Mutations in a minibinder designed against the Mgl repressor

The target is the Mgl repressor and galactose ultrainduction factor of Gammaproteobacteria.

Target sequence: MSTINDVSRLAGVSKATVSRVLSGSRGVKEASRLAVLRAVDELNYRPNVIAQSLLSQSTGCIGVICAMDNINQTTGYLYALEKQFSQHQKHLLLRFANTRTGVMSALDELSNGLCDDVLIIGARFPLEVESENVVLIDCPEAETVNSIQFDHVFAAETACNYLASQGGGRLR

Starting binder sequence: SKRKRIKALKKMIAEAFLSILEQYLKEVEKNGSEEEKSNARRPYSLFVSALEKGDFNGAARIFSIALALFKNFEKRIASQ

Predicted structure:
């Protein structure tokens, strides 16, 4: 398998220059760009996710920790998220964890260079998450700066009030 | 920047929620009463409007209401 070192050697430029050419950065001499592209073609070089991560300081991976037991609702979220991530050239890395310790362990694992950001969905236990890279979805007993919180009591009350105003009677 | 990345992520999440609401509308249009169809269309409109204003917290609240209404619709269909 060809490596970025092989491309650098064959093109006669630094690995940093190879990286800049492959990422589409400005400020690379035309001769160097052409040499890199010829080397890539000759070697049939295919960068992998790890090599791309080193070049861009980004993995393009978004972690998702599913902390809820309702498989039907979980499946709906995951399908919708994966579709949107894929459309934006992102990869979804999935973990299931239904305890505080399990969630925090998964978060540590995913945040250790694997994922740029992490979503935690549906935890029904306290979490203290201070990372700006973490988004909480439907975690009513947790706090962070980047929460997308549902208000299930407010939503139920609002839905009941709406149905009552349409002559549906009292719900709850 | 980190701020720009998180904003883009929140937008992708909001678009995922929108597609869930579109799936809900599709199911209600197929099997719903006229009242149920109207009840599905309104949260969808409000959600889109909230997103156009950049009101992600408002959009999340609207999505919560839509999920509650969809859950009631699913219960009715399942009981037939």
């Amino acid at each position: 398998m060809s490596t970025i070192n092989d491309v650098s050697r064959l093109a006669g430029v630094s690995k940093a220059t190879v990286s800049r050419v492959l990422s589409g950065s400005r400020g690379v001499k035309e001769a160097s760009r052409l040499a890199v592209l010829r080397a890539v073609d000759e070697l049939n070089y295919r960068p992998n996710v790890i090599a791309q991560s080193l070049l861009s300081q980004s993995t393009g991976c978004i972690g998702v920790i599913c902390a809820m037991d309702n498989i039907n609702q979980t499946t709906g979220y995951l399908y919708a998220l994966e579709k949107q991530f894929s459309q934006h050239q992102k990869h979804l890395l999935l973990r299931f964890a239904n305890t505080r310790t399990g969630v925090m362990s998964a978060l540590d694992e995913l945040s250790n260079g694997l994922c740029d950001d992490v979503l935690i969905i549906g935890a029904r236990f306290p979490l203290e998450v201070e990372s700006e890279n973490v988004v909480l979805i439907d975690c009513p007993e947790a706090e962070t700066v980047n929460s997308i919180q549902f208000d299930h009591v407010f939503a139920a009350e609002t839905a009941c009030n709406y149905l009552a105003s349409q002559g549906g009677g009292r719900l709850r | 920047s980190k701020r720009k990345r998180i904003k883009a992520l929140k937008k992708m999440i909001a678009e995922a929620f929108l597609s869930i609401l579109e799936q809900y509308l599709k199911e209600v249009e197929k099997n719903g009463s006229e009242e149920e169809k109207s009840n599905a269309r309104r949260p969808y409109s409000l959600f889109v409007s909230a997103l156009e204003k950049g009101d992600f917290n408002g959009a999340a609240r609207i999505f919560s209401i839509a999920l509650a209404l969809f859950k009631n619709f699913e219960k009715r269909i399942a009981s037939q």

Nothing here is measured in a laboratory: both the structures and the effects of mutations are computed predictions.

In the first round, the I13A+E15Q variant is predicted to engage the target far more strongly than the starting binder. In the binder's first helix, I13 lies against target L119, I137 and I148, whereas A13 gives up these contacts and forms a backbone hydrogen bond with target Y77. Q15 meets target Q84 as the glutamate did. The smaller residue at 13 may let the helix settle closer, although neither mutation is tested alone. This variant becomes the baseline.

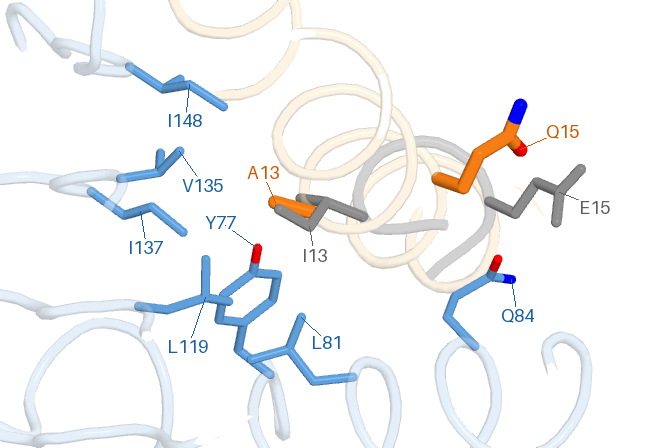
I13A+E15Q near target Y77, Q84, L119, I137 and I148, with old side chains gray, new ones orange and target residues blue. Only one of the repeated predictions is pictured each time, with dashes for its possible hydrogen bonds; the discussion ignores those that don't recur across predictions.

For the next round, K2H+N39Y+F63V, the predicted binding outlook is negative. Binder H2 replaces a salt bridge to target E132 with hydrogen bonds, Y39 in the second helix still touches target Y162, and V63 in the third moves from target T75 to F150. Binder M12 and F17 also lose hydrophobic contacts, but no single change clearly explains the decline. The baseline stands.

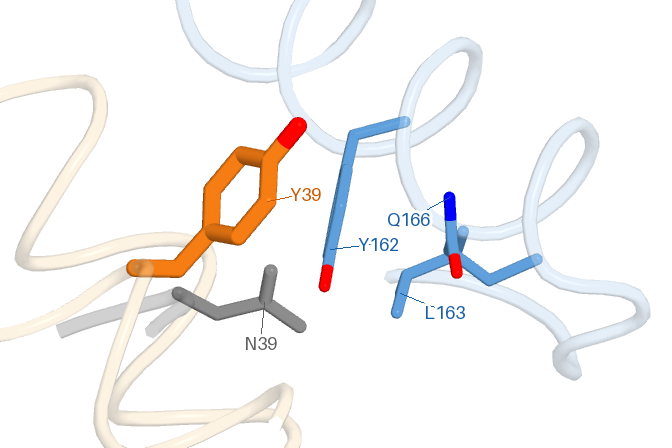
N39Y beside target Y162, L163 and Q166.

L9I+A60F is probably much looser than the baseline and is discarded. Binder I9 keeps the leucine's contacts with target I62, D117 and L119 but misses V135, perhaps because it branches closer to the backbone. Binder A60 rests on target F150, while F60 finds no stable partner, suggesting that a ring fits poorly there.

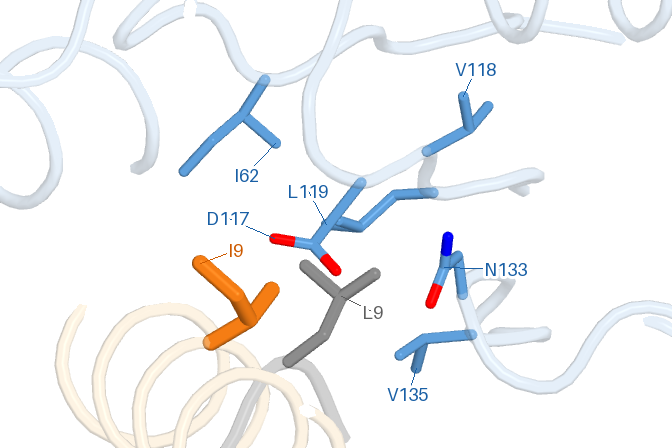
L9I among target I62, D117, L119 and V135.

Following R5H+A13P+F17Y+L69F, predicted binding is greatly reduced. No reliable pose emerges, so only the old contacts can be described. Binder R5 pairs with target D117, A13 hydrogen-bonds to Y77, F17 lies among I71, Y77, I137 and F150, and L69 covers A159, Y162 and L163. Histidine is a poor substitute for arginine's reach and charge, and proline may disrupt the middle of the first helix. None of the four is kept.

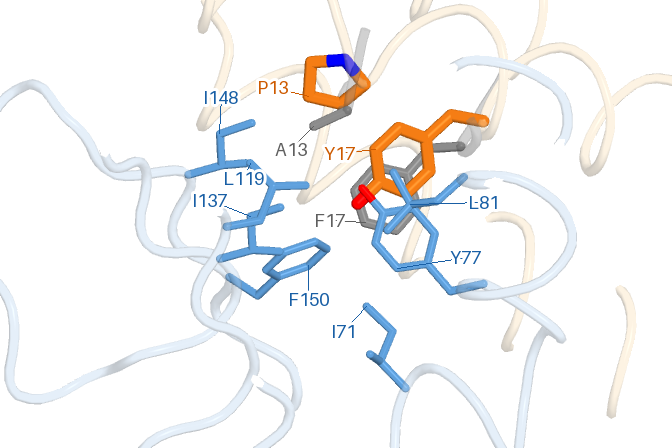
F17Y+A13P laid onto the earlier pose, near target Y77, L119, I137 and F150.

The I20V+A60G+S64P variant is predicted to engage the target more strongly than the baseline, and replaces it. Binder V20 retains target T75 and Y77 while releasing A80, and G60 only grazes the loop from I148 to F150. Where binder S64 skims the surface, P64 sits against target F150 and A155, and neighbouring binder F63 also reaches F150. Better nonpolar packing around this ring is a plausible cause, though the credit belongs to the set.

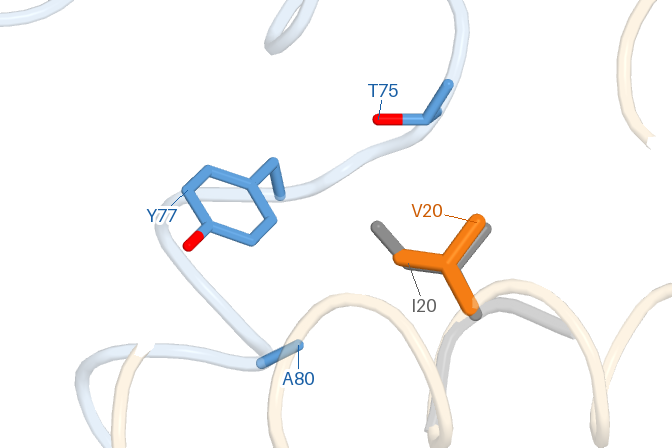
I20V beside target T75, Y77 and A80.

With A16F+F17M+V20D+N72Y, the computed outlook is strongly negative, and the complex has no dependable pose. In the baseline, binder A16, F17 and V20 all surround target Y77, while N72 touches L163. A phenylalanine at 16 may crowd target A80 and L81, and an aspartate at 20 would put charge against an aromatic surface. The four effects cannot be separated, and the baseline is retained.

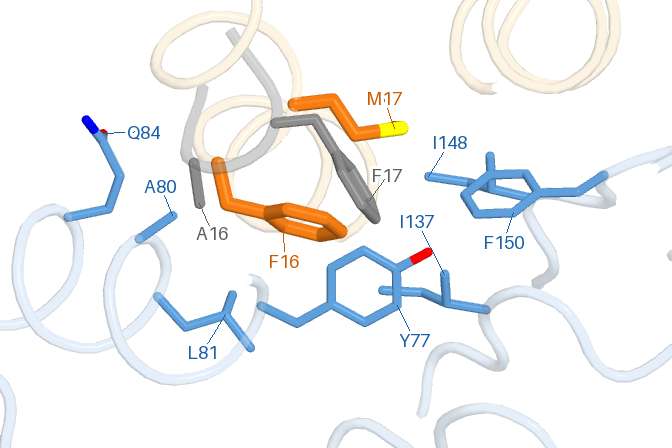
A16F+F17M near target Y77, A80, L81 and F150.

K2R+A14R+S19V+F63R probably binds much more loosely than the baseline. Locally, each new side chain gains something: binder R2 forms a salt bridge with target E132, R14 reaches I148 and F150, V19 meets A80, and R63 leaves F150 to pair with D151. However, the pose shifts, and binder R5, I6 and K10 each lose a contact. The new salt bridges apparently do not compensate, and the mutations are dropped.

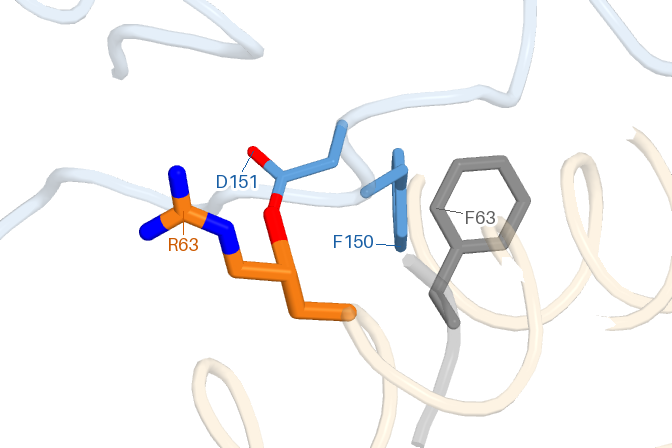
F63R near target F150 and D151, with the old binder laid onto the new pose.

After V20S+Y24T+N57S+P64I, modelled binding falls sharply. Binder S20 loses target Y77, T24 lacks the tyrosine's hold on T74 and T75, and S57 no longer hydrogen-bonds to the backbone of Q149. Binder I64 adds target H152 to the proline's contacts. Shortening three side chains probably removes more than the isoleucine supplies, and the baseline is unchanged.

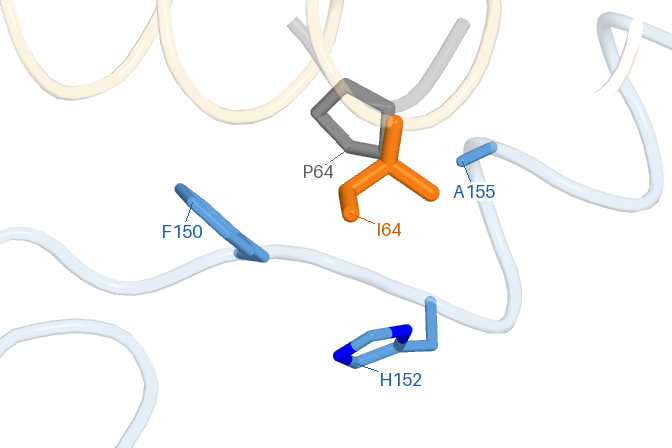
P64I beside target F150, H152 and A155.

The L9R+M12F+N57E variant is expected to engage the target far less strongly than the baseline, and is set aside. Binder R9 abandons target I62, L119 and V135 for polar contacts with D117, E132 and N133, while binder R5 switches from D117 to E132. Binder F12 trades target F85 and H88 for I62, and E57 loses the bond to Q149. Position 9 faces a largely hydrophobic patch of target strands, which a charged side chain seems ill suited to cover.

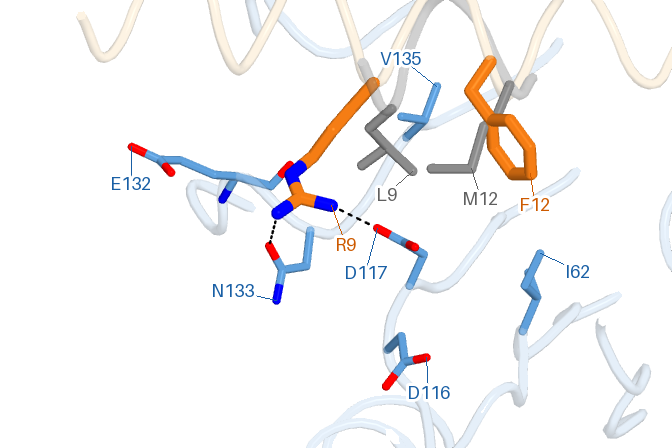
L9R+M12F near target I62, D117, E132 and N133, with the old binder laid onto the new pose.

The predicted outlook for R5Y+I6F+F56V+R61S is strongly negative. Neither new ring holds a steady contact, so the binder loses the bonds from R5 to target D116 and D117 and the packing of I6 on E132, N133, V135 and N146. Binder V56 sits more firmly on target I148, and S61 remains peripheral, like the arginine. Detachment of the start of the first helix is the likeliest explanation. The baseline stays.

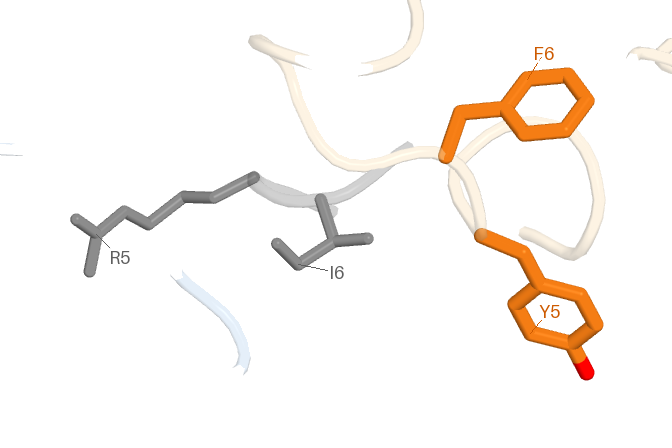
I6F+R5Y, with the old binder laid onto the new pose and no target residue close enough to be drawn.

A14L+P64I+N72Q is probably looser than the baseline and is not adopted. Binder L14 packs more fully against target I148, I64 again adds H152, and Q72 keeps L163. Elsewhere, binder L9 slips off target D117 and L119, and R5 loses its bond to the D116 backbone. The added bulk may unseat the first helix, as the local contacts alone do not explain the result.

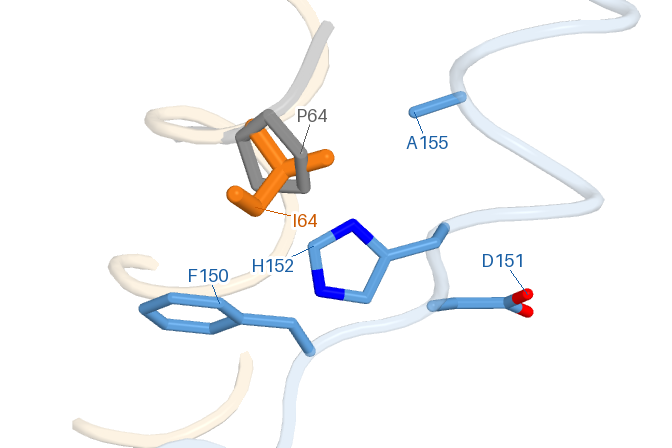
P64I among target F150, D151, H152 and A155.

Following G60Y+I65V+L69D, predicted binding is much reduced. Binder Y60 gains packing on target I148 and F150, and V65 exchanges F154 and T158 for A159 while keeping A155. Binder D69 loses the leucine's contacts with target A159, Y162 and L163. A carboxylate is presumably unwelcome on this nonpolar helix face, and a ring at 60 again accompanies a decline. The baseline is kept.

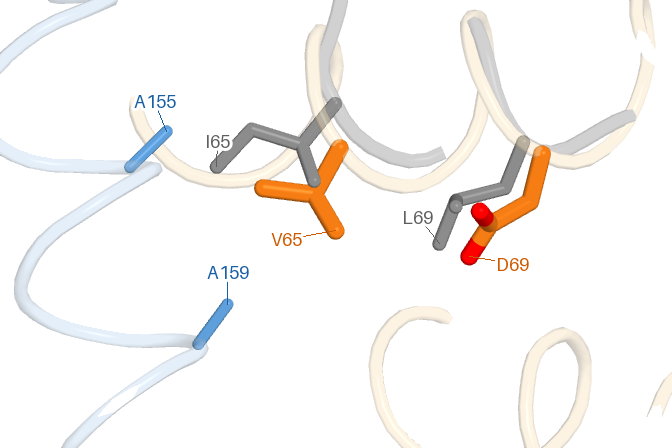
I65V+L69D near target A155 and A159, with the old binder laid onto the new pose.

The K2S+F17M+S33N+I65A variant is predicted to engage the target more strongly than the baseline, and takes its place. Binder M17 keeps target Y77 and F150 but exchanges I71 and I137 for I148. Binder S2 still touches target E132, A65 retains all the isoleucine's partners, and loop position 33 stays off the interface. Binder K10 gains a hydrogen bond to the backbone of target S147. Slimmer side chains may allow a closer fit, though none is isolated. The earlier loss with F17M may therefore reflect its companion mutations.

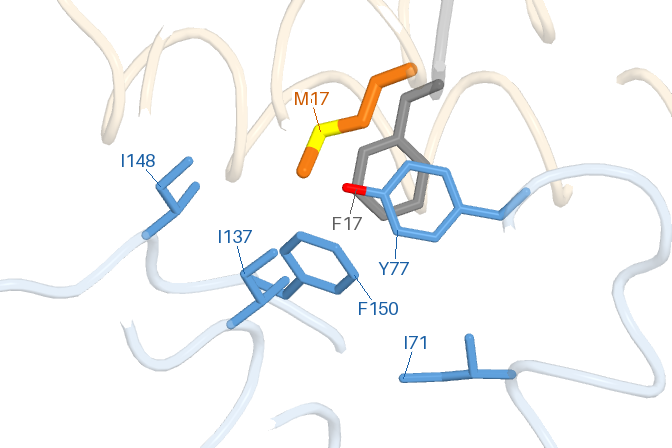
F17M among target I71, Y77, I137, I148 and F150.

For R5Y+N33H+L69Y+N72H, the computed outlook is negative. Binder Y5 only brushes target N133, forfeiting the arginine's bonds to D116 and D117. Binder Y69 preserves contact with target T158 and Y162, while positions 33 and 72 contribute little before or after. Binder N57 and R61 also lose their side-chain bonds to target Q149 and D151. The missing polar links plausibly account for the decline, and the baseline stands.

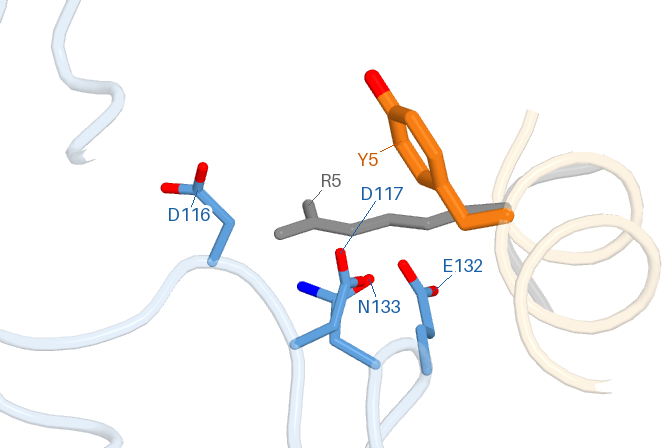
R5Y near target D116, D117, E132 and N133.

A13I+M17F+G60A+P64S, which restores four starting residues, probably binds far more loosely than the baseline. Binder I13 presses on target L81, L119, I137 and I148 but lacks the backbone bond to Y77. Binder F17 loses target I148, A60 rests on F150, and S64 loses A155. The pose shifts, taking binder L9 and K10 off target V135. Extra hydrophobic contact at 13 may thus come at the expense of how the whole helix sits. The reversions are rejected.

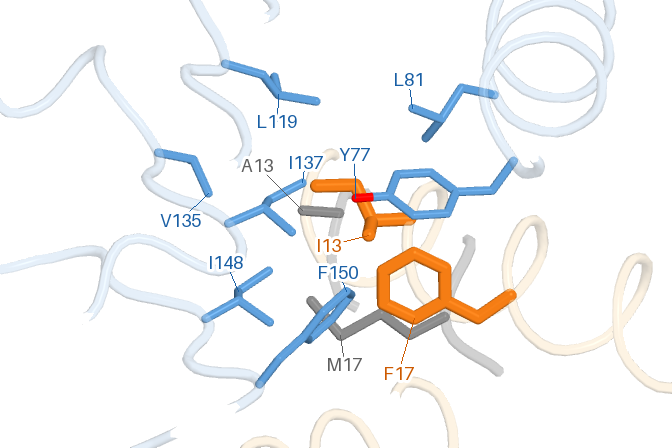
A13I+M17F near target Y77, L81, L119, I137, I148 and F150.

The best design overall is therefore I13A+E15Q+I20V+A60G+S64P+K2S+F17M+S33N+I65A, which has a confidently modelled interface and is predicted to bind far better than the starting binder.

Final binder sequence: SSRKRIKALKKMAAQAMLSVLEQYLKEVEKNGNEEEKSNARRPYSLFVSALEKGDFNGAGRIFPAALALFKNFEKRIASQ

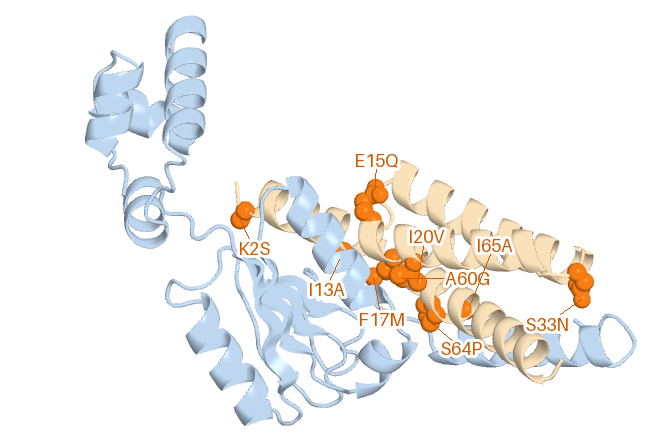
The final complex, with the target pale blue, the binder pale orange and side chains that differ from the start as orange spheres.

Against this target, the predictions favor a closely seated first helix. It carries arginine at 5 for target D116 and D117, aliphatic I6 and L9 over V135 and its neighbours, lysine at 10 for the backbone of V145 and S147, and methionine at 12 for F85 and H88. Around target Y77, they favor modest nonpolar side chains: alanine at 13 and 16, methionine at 17 and valine at 20. In the third helix, they favor asparagine at 57 for the backbone of target Q149, glycine at 60 and proline at 64 beside F150, a compact residue at 65, and leucine at 69 against Y162.

Since every round combines mutations, these preferences remain inferences. The predictions weigh against rings at binder positions 5, 6, 16 and 60, isoleucine or proline at 13, and charge at 9, 20 or 69. They also give little support to added bulk or new salt bridges that pull the first helix from its existing contacts.